Case study: a nanobody against the RNA-binding protein YhbY

The target was YhbY, a ribosome assembly RNA-binding protein from a Marinimicrobia bacterium; the chain used may be one domain of it. The binder was a nanobody, a single antibody domain that meets its target through three loops, CDR1 to CDR3, and sometimes through the framework between them. Residues are numbered sequentially along each chain shown, not by an antibody scheme.

Target sequence: MNLTSKQRKFLKSKAHHLKPKVLIGKNNISEGVISSIDDSLNTNELIKVRFHEGKVTEDRKKMLADSLKCQVVGCIGKILILFRQNQDKDKQKIKI
Starting design: QVQLVESGGGSVQAGGSLRLSCAASGRTSSIHWMAWFRQAPGKERENVAVIFLETGDIYYAESVKGRFTISRDNAKNTVYLQMNSLKPEDTAVYYCAAFVLPKTSGGGRGLTPYWGQGTQVTVSS

Co-folded model of the target and the binder:
Amino acid sequence: MNLTSKQRKFLKSKAHHLKPKVLIGKNNISEGVISSIDDSLNTNELIKVRFHEGKVTEDRKKMLADSLKCQVVGCIGKILILFRQNQDKDKQKIKI
Amino acid sequence: QVQLVESGGGSVQAGGSLRLSCAASGRTSSIHWMAWFRQAPGKERENVAVIFLETGDIYYAESVKGRFTISRDNAKNTVYLQMNSLKPEDTAVYYCAAFVLPKTSGGGRGLTPYWGQGTQVTVSS
Repeated sequence: MNLTSKQRKFLKSKAHHLKPKVLIGKNNISEGVISSIDDSLNTNELIKVRFHEGKVTEDRKKMLADSLKCQVVGCIGKILILFRQNQDKDKQKIKI
Repeated sequence: QVQLVESGGGSVQAGGSLRLSCAASGRTSSIHWMAWFRQAPGKERENVAVIFLETGDIYYAESVKGRFTISRDNAKNTVYLQMNSLKPEDTAVYYCAAFVLPKTSGGGRGLTPYWGQGTQVTVSS
């Protein structure tokens, strides 16, 4: 589902102090990269990842988000803000 | 469990074409997306193309855009990679992959990859 403008603003604010946890090279969806991002989303729900190589195109952002079933909250240079809320309401860390 | 079987590899001269097939069996309804990867000697396995099964959305690596086409036959649970205008640098073992994310399970379940055995593609100059 798409995030509303209000939800994006809220999530960007929550993400402000986060440090990027995963480096994405030219192979966006290597098994290691996908596994690392998936683990981080499961643990934190809201994370930053950094593109190490290549241009950060809309296709790259969409492909990554679709592969992980997460939302792109925003992009600042080569840093992408990703959100995937836990499906179990009792385990949700971030309420939107 | 998901099992993947690739076929269609072989040797071809530069400029030629090959079509790879990947038949999926087992718990195929749980597959989120399927992909082709390749690994050349001494290099890391790299993504070539992705197809998202629910939406039909497709992604290609820049190195193969315009030359390779991924497609699927839902009735047979089969994904294809049509490779045209082949170059010697396309020489690699090509792997089919399926990534599973359980629809009904809440947080804590990871995205699980399943791999085929690989099929060799050799492009001579």

Every structure here was computed, and every change in binding was judged by a structure prediction model's confidence in the interface, not by a laboratory measurement.

The starting design sat across target helix residues 31 to 42 and 59 to 68 and the loops beside them. In CDR1, binder H32 hydrogen-bonded to the backbone of target D66 and lay on K69, while W33 covered I29 and S67. In CDR2, V50, F52 and Y59 met M63, E54 formed a salt bridge with K69, and D57 formed one with K62. In CDR3, L101 lay on K69 and L111 met D38. Framework residues F37 and N47 touched I29, and W115 touched E31.

Each step below edited the working design, meaning the best design so far.

1. The first edit was F99->L, in CDR3. F99 only grazed target I34. With leucine there, the design was a poorer predicted binder, and F99 was kept. L99 made only slight contact with S67. H32 and W33 gained contacts with S67, but L111 lost its backbone hydrogen bond to D38 and W115 lost E31. The smaller, non-aromatic side chain may have supported the loop less well.

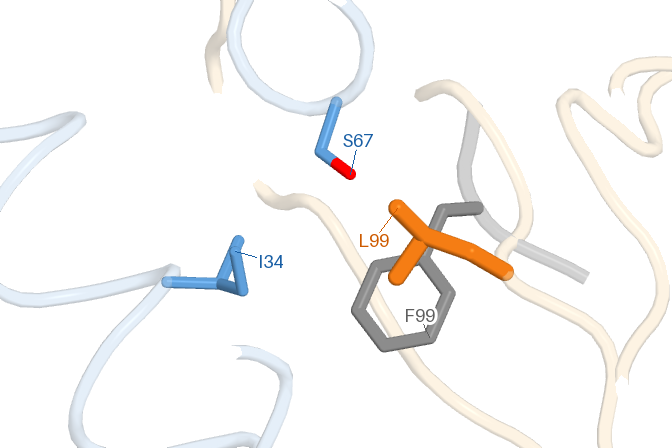
Close-up of F99->L, with the old side chain gray, the new one orange and target residues I34 and S67 blue. The close-ups each come from a single predicted structure, whose polar contacts are dashed; the text goes by what most predictions agree on, which may be fewer bonds.

2. Three edits came together: F52->R and D57->P in CDR2, and P113->R in CDR3. F52 lay on target M63, D66 and S67; D57 paired with K62, though close to the like charge of D66; P113 had no steady contact. Predicted affinity fell sharply, and the working design stayed as it was. The variant was not placed with confidence, so its contacts cannot be read. Losing the negative charge opposite K62 is one plausible cost, but the edits were not separated.

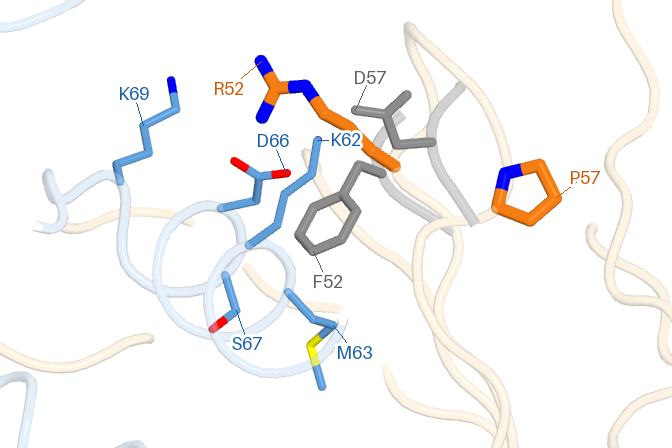
Close-up of F52->R and D57->P, the variant laid onto the earlier design's pose, with target residues K62, M63, D66, S67 and K69.

3. The next edits were W33->N in CDR1 and F99->Y and L111->H in CDR3. W33 lay on target I29 and S67 and hydrogen-bonded to the S67 backbone, F99 grazed I34, and L111 lay on D38 and held it through a backbone hydrogen bond. The result was a far poorer predicted binder, and none of the edits was kept. No reliable placement emerged to show new contacts. Replacing the large aromatic W33 with a small polar residue probably removed useful surface, though the other two edits may share the blame.

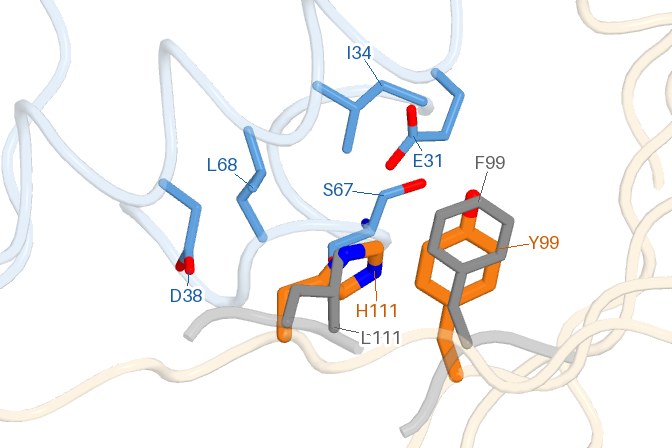
Close-up of L111->H and F99->Y, with target residues E31, I34, D38, S67 and L68.

4. This step combined H32->Q in CDR1 with F52->Y and Y59->T in CDR2. H32 bonded to the backbone of target D66 and lay on K69, F52 covered M63, D66 and S67, and Y59 lay on M63. Predicted affinity decreased, so all three residues were retained. The binder shifted: Q32 hydrogen-bonded to K69, Y52 lay on K69, and T59 touched K62 and M63 and hydrogen-bonded to D66. W33 reached K69 and N47 reached M63. However, D57 lost its salt bridge with K62, and binder E62 came near target D59. That less favorable pairing of charges may have outweighed the new contacts.

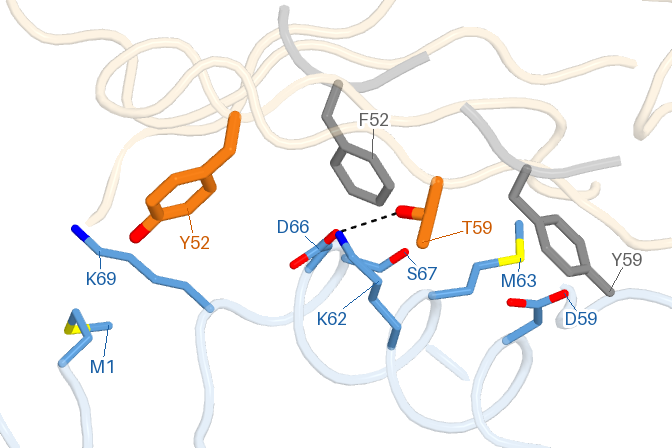
Close-up of Y59->T and F52->Y, with target residues M1, D59, K62, M63, D66, S67 and K69.

5. Here the edits were W33->S in CDR1 with F99->I and L101->W in CDR3. W33 covered target I29 and S67, F99 grazed I34, and L101 lay on K69. The variant was a poorer predicted binder and was set aside. W101 spread over L68, K69 and R84, and in a shifted pose F37 touched E31, E44 hydrogen-bonded to S30, and R45 formed a backbone hydrogen bond with E31. S33 and I99 held nothing steadily, and N47 lost I29. The small S33 probably gave up more than W101 recovered.

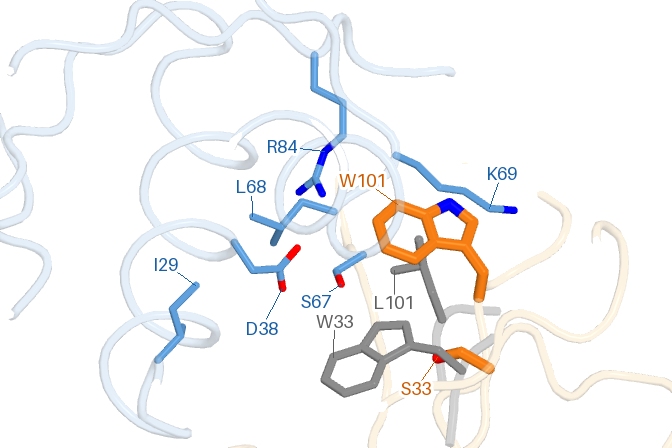
Close-up of L101->W and W33->S, with target residues I29, D38, S67, L68, K69 and R84.

6. F52->S in CDR2 was joined by G106->S and P113->Y in CDR3. F52 lay on target M63, D66 and S67, G106 came only lightly against Q87 and D88, and P113 had no steady contact. Predicted affinity dropped by a wide margin, leaving the working design unchanged. The model gave no trustworthy arrangement of the new side chains. Serine offers far less surface than phenylalanine, a likely handicap in this setting, but the step does not isolate it.

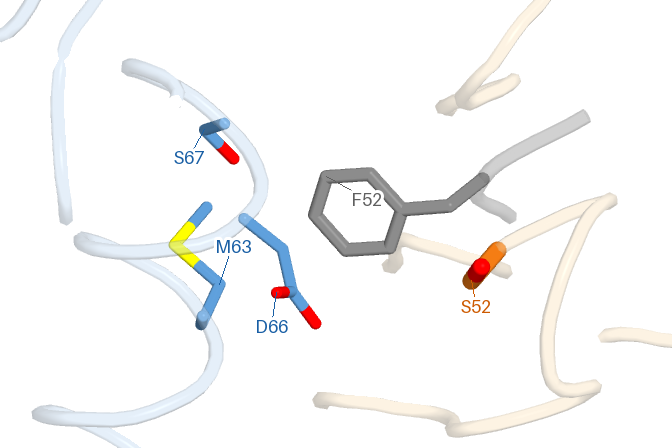
Close-up of F52->S, with target residues M63, D66 and S67.

7. The edits were F52->V and E54->A in CDR2 and L111->M in CDR3. F52 lay on target M63, D66 and S67, E54 formed a salt bridge with K69, and L111 met D38 through packing and a backbone hydrogen bond. This was a far poorer predicted binder, and the edits were dropped. Its position on the target was too uncertain to interpret. Alanine cannot replace the negative charge opposite K69, which may be part of the reason.

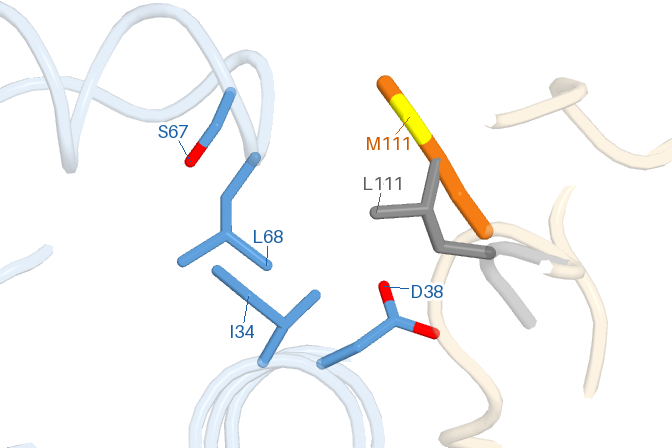
Close-up of L111->M, the variant laid onto the earlier design's pose, with target residues I34, D38, S67 and L68.

8. A single edit, G110->R, was made in CDR3, where G110 came only lightly against target D38 and N42. Predicted affinity increased, and R110 was carried forward. The new arginine formed a salt bridge with D39. Its neighbor R109 now hydrogen-bonded to and lay on Q87, although it also came near the like charge of K69. Placing a positive charge beside an acidic residue is the likely source of the gain.

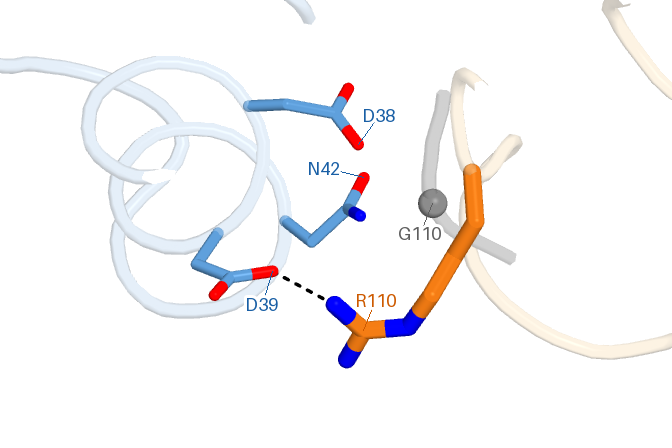
Close-up of G110->R, with target residues D38, D39 and N42.

9. On the design carrying R110, the edits were F52->E in CDR2 and G108->L and R109->H in CDR3. F52 now lay on target D66 and S67, and G108 brushed N42 and N86. R109 held N42 through its backbone and Q87 through its side chain, close to K69. Predicted affinity fell steeply, and the edits were discarded. No dependable contacts could be assigned. A negative charge at 52 would probably be repelled by D66, though two other edits accompanied it.

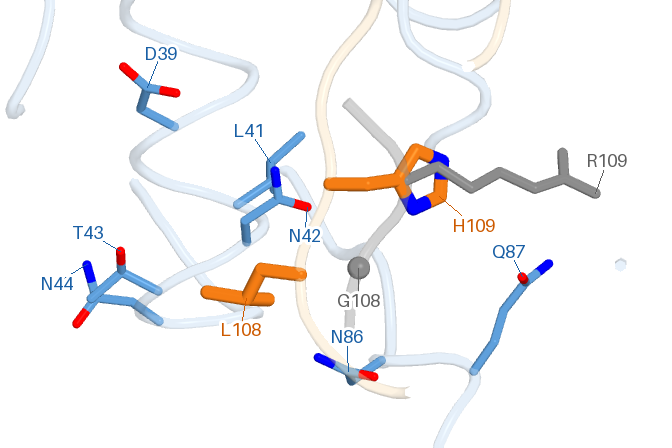
Close-up of R109->H and G108->L, the variant laid onto the earlier design's pose, with target residues D39, L41, N42, T43, N44, N86 and Q87.

10. F52->I in CDR2 was combined with G107->N and L111->D in CDR3. F52 lay on target D66 and S67, G107 came lightly against N86, D88 and K91, and L111 made a backbone hydrogen bond to D38. Predicted affinity was essentially unchanged, and the working design was not replaced. I52 kept D66 only, while N107 and D111 had no steady contact. In a shifted pose, Y59 gained hydrogen bonds to K62 and D66 as R109 lost Q87 and moved away from K69. These gains and losses may have roughly balanced.

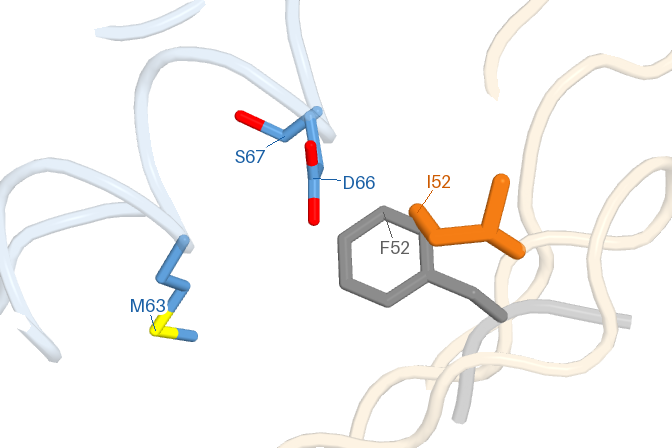
Close-up of F52->I, with target residues M63, D66 and S67.

11. The edits were F52->Y and D57->L in CDR2 and F99->R in CDR3. F52 lay on target D66 and S67, D57 paired with K62 while close to D66, and F99 now lay on I34. The variant was a far poorer predicted binder, and all three original residues stayed. Its pose was not credible enough to give contacts. A charged arginine suits the greasy side chain of I34 poorly, which may have contributed alongside the loss of D57.

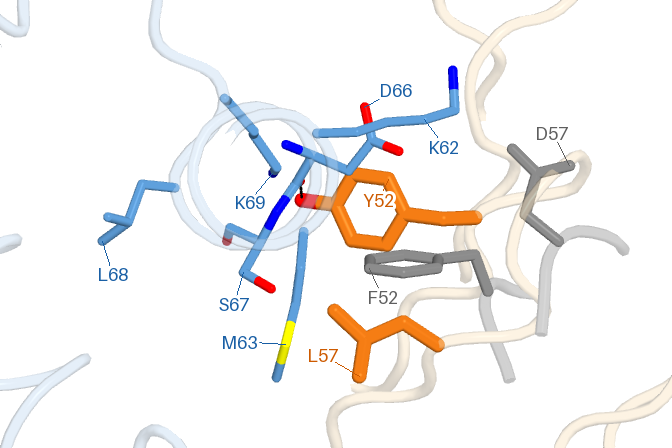
Close-up of F52->Y and D57->L, with target residues K62, M63, D66, S67, L68 and K69.

12. P113->R was tried alone in CDR3, where P113 had no steady contact with the target. Predicted affinity fell, and the proline was kept. R113 only skimmed E31 and S35, and R109 lost its hydrogen bond and packing on Q87. The new side chain probably gave too little in return for that loss.

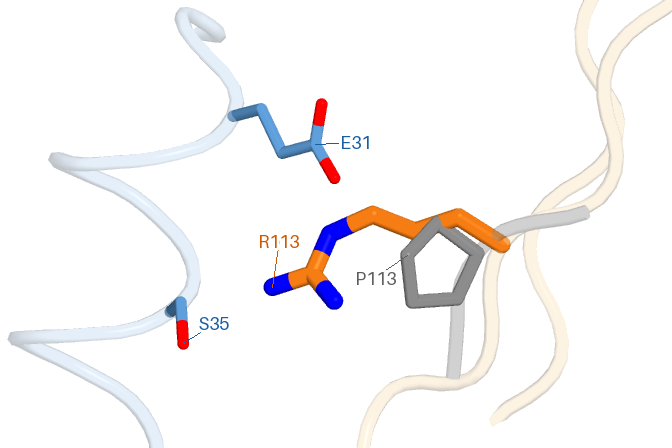
Close-up of P113->R, with target residues E31 and S35.

13. This step made W33->I in CDR1 and G107->A and R110->G in CDR3, the last undoing an earlier edit. W33 lay on target I29 and S67, G107 touched N86, D88 and K91 lightly, and R110 formed a salt bridge with D39. The outcome was a much poorer predicted binder, and R110 remained in place with the other two residues. The model could not settle on a pose. Losing the positive charge opposite D39 was probably costly, but the separate contributions are unknown.

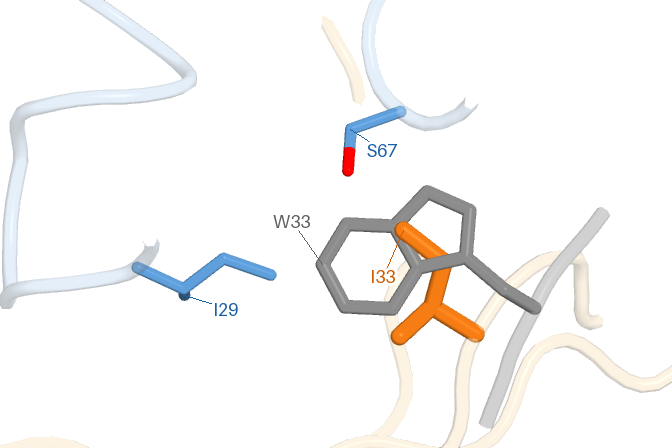
Close-up of W33->I, with target residues I29 and S67.

14. The edits were I58->T in CDR2 and K103->R and R109->G in CDR3. I58 and K103 had no steady contact, whereas R109 held target N42 through its backbone and Q87 through its side chain, near K69. Predicted affinity rose, and all three edits joined the working design. T58 and R103 still touched nothing steadily; G109 kept the backbone hydrogen bond to N42. Removing a positive charge from beside K69 may have helped, though the edits were never tested apart.

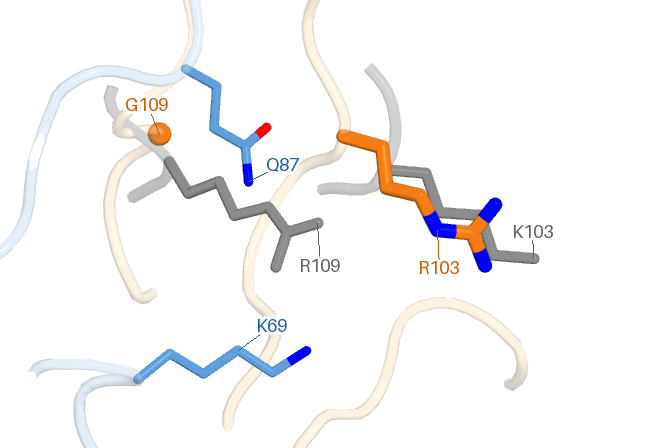
Close-up of R109->G and K103->R, with target residues K69 and Q87.

15. F52->N was made alone in CDR2, where F52 lay on target D66 and S67. This gave a far poorer predicted binder, so F52 was restored. The model offered no convincing placement. Asparagine is smaller and lacks the aromatic ring, which was probably a disadvantage with the rest of the design unchanged.

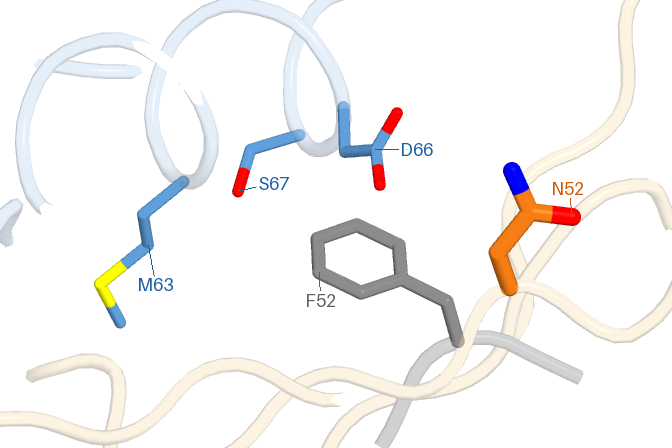
Close-up of F52->N, with target residues M63, D66 and S67.

16. F52->N returned with G106->S and P113->R in CDR3. F52 lay on target D66 and S67, G106 only brushed K91, and P113 now lay on E31. Predicted affinity again fell far, and the edits were rejected. The pose remained unresolved, so the contacts do not explain the result. At least in this combination, R113 did not make N52 acceptable.

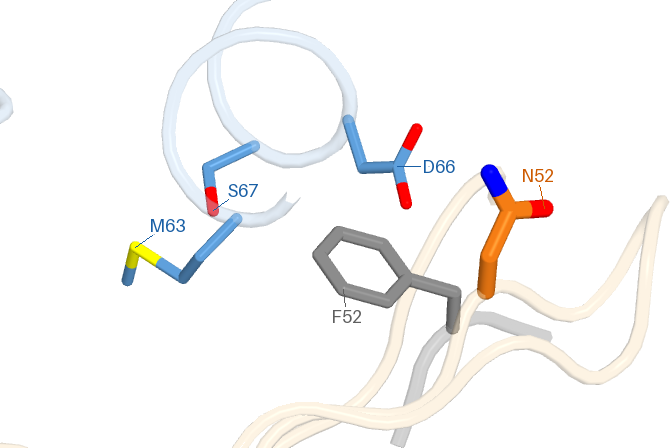
Close-up of F52->N, with target residues M63, D66 and S67.

17. The edits were W33->V in CDR1, F52->N in CDR2 and P113->R in CDR3. W33 covered target I29 and S67 and bonded to the S67 backbone, F52 lay on D66 and S67, and P113 lay on E31. The variant was a better predicted binder, and all three edits were carried forward. The binder shifted: V33 lay on D66 and S67, N52 hydrogen-bonded to D66, and R113 formed a salt bridge with D38 and a hydrogen bond to S35. H32 also bonded to the S67 backbone, while N47 lost I29 and G109 lost N42. R113's charge opposite D38 is a likely contributor, but the gain belongs to the combination.

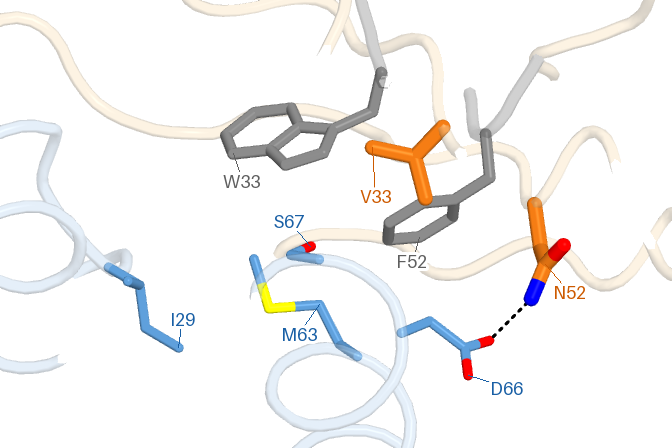
Close-up of W33->V and F52->N, with target residues I29, M63, D66 and S67.

18. R110->K was made alone in CDR3, where R110 paired with target D39 and lay on N42. Predicted affinity held about level, and R110 was retained. K110 made the same salt bridge and the same contact with N42. Both side chains are long and positively charged, which probably explains the similar result.

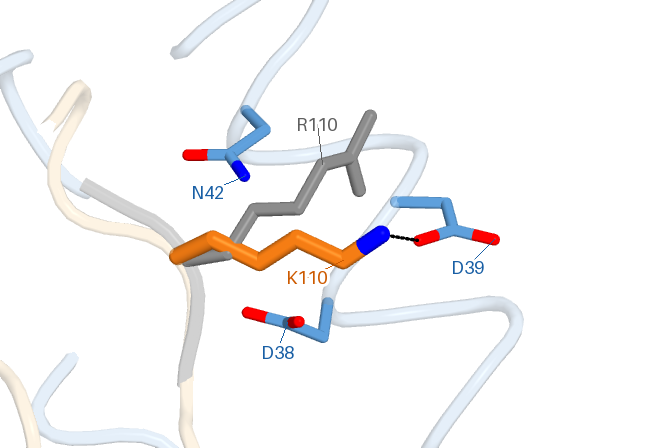
Close-up of R110->K, with target residues D38, D39 and N42.

The overall best was the working design from step 17, a far better predicted binder than the starting design. It carried W33->V, F52->N, I58->T, K103->R, R109->G, G110->R and P113->R.

Final design: QVQLVESGGGSVQAGGSLRLSCAASGRTSSIHVMAWFRQAPGKERENVAVINLETGDTYYAESVKGRFTISRDNAKNTVYLQMNSLKPEDTAVYYCAAFVLPRTSGGGGRLTRYWGQGTQVTVSS

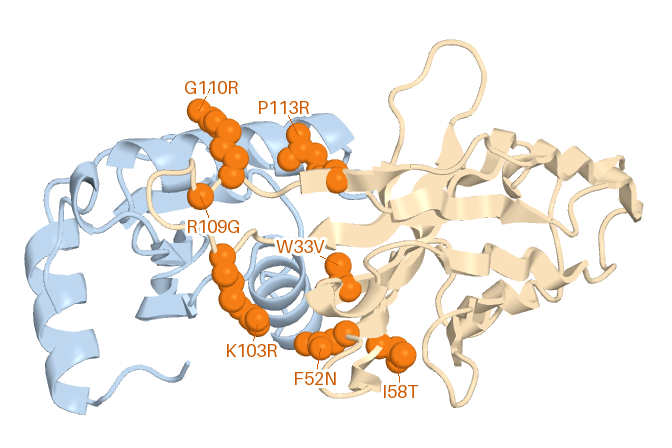
The whole final complex, with the target pale blue, the binder pale orange and the side chains that differ from the start shown as orange spheres.

What this target wants from a binder

The predictions favor positive charge in CDR3 facing the target's acidic D38 and D39. At 110, arginine improved on glycine and lysine did about as well. At 113, arginine depended on its surroundings: it was worse alone, yet part of the best combination, where it reached D38. Elsewhere, E54 faced K69 in the final model, and the one test without it fared far worse, though with other edits.

The D66 and S67 surface accepted two solutions. W33 with F52 served the early designs, while V33 with N52 worked in the shifted pose alongside R113. N52 failed without V33, so these positions are best changed together. Position 99 favored phenylalanine against I34 and S67: leucine alone was worse, and no other replacement there improved a design, though those came in groups. L101 on K69 and R84, and L111 at D38, completed the CDR3 contacts; neither was tested alone.

The predictions advise against glycine at 110 and, more tentatively, against negative charge at 52 near D66, positive charge at 109 near K69, and loss of D57, whose replacements were tested only in groups. Framework residues R45 and K65, modelled in salt bridges with E31 and D59, are reasonable to keep, although neither was varied.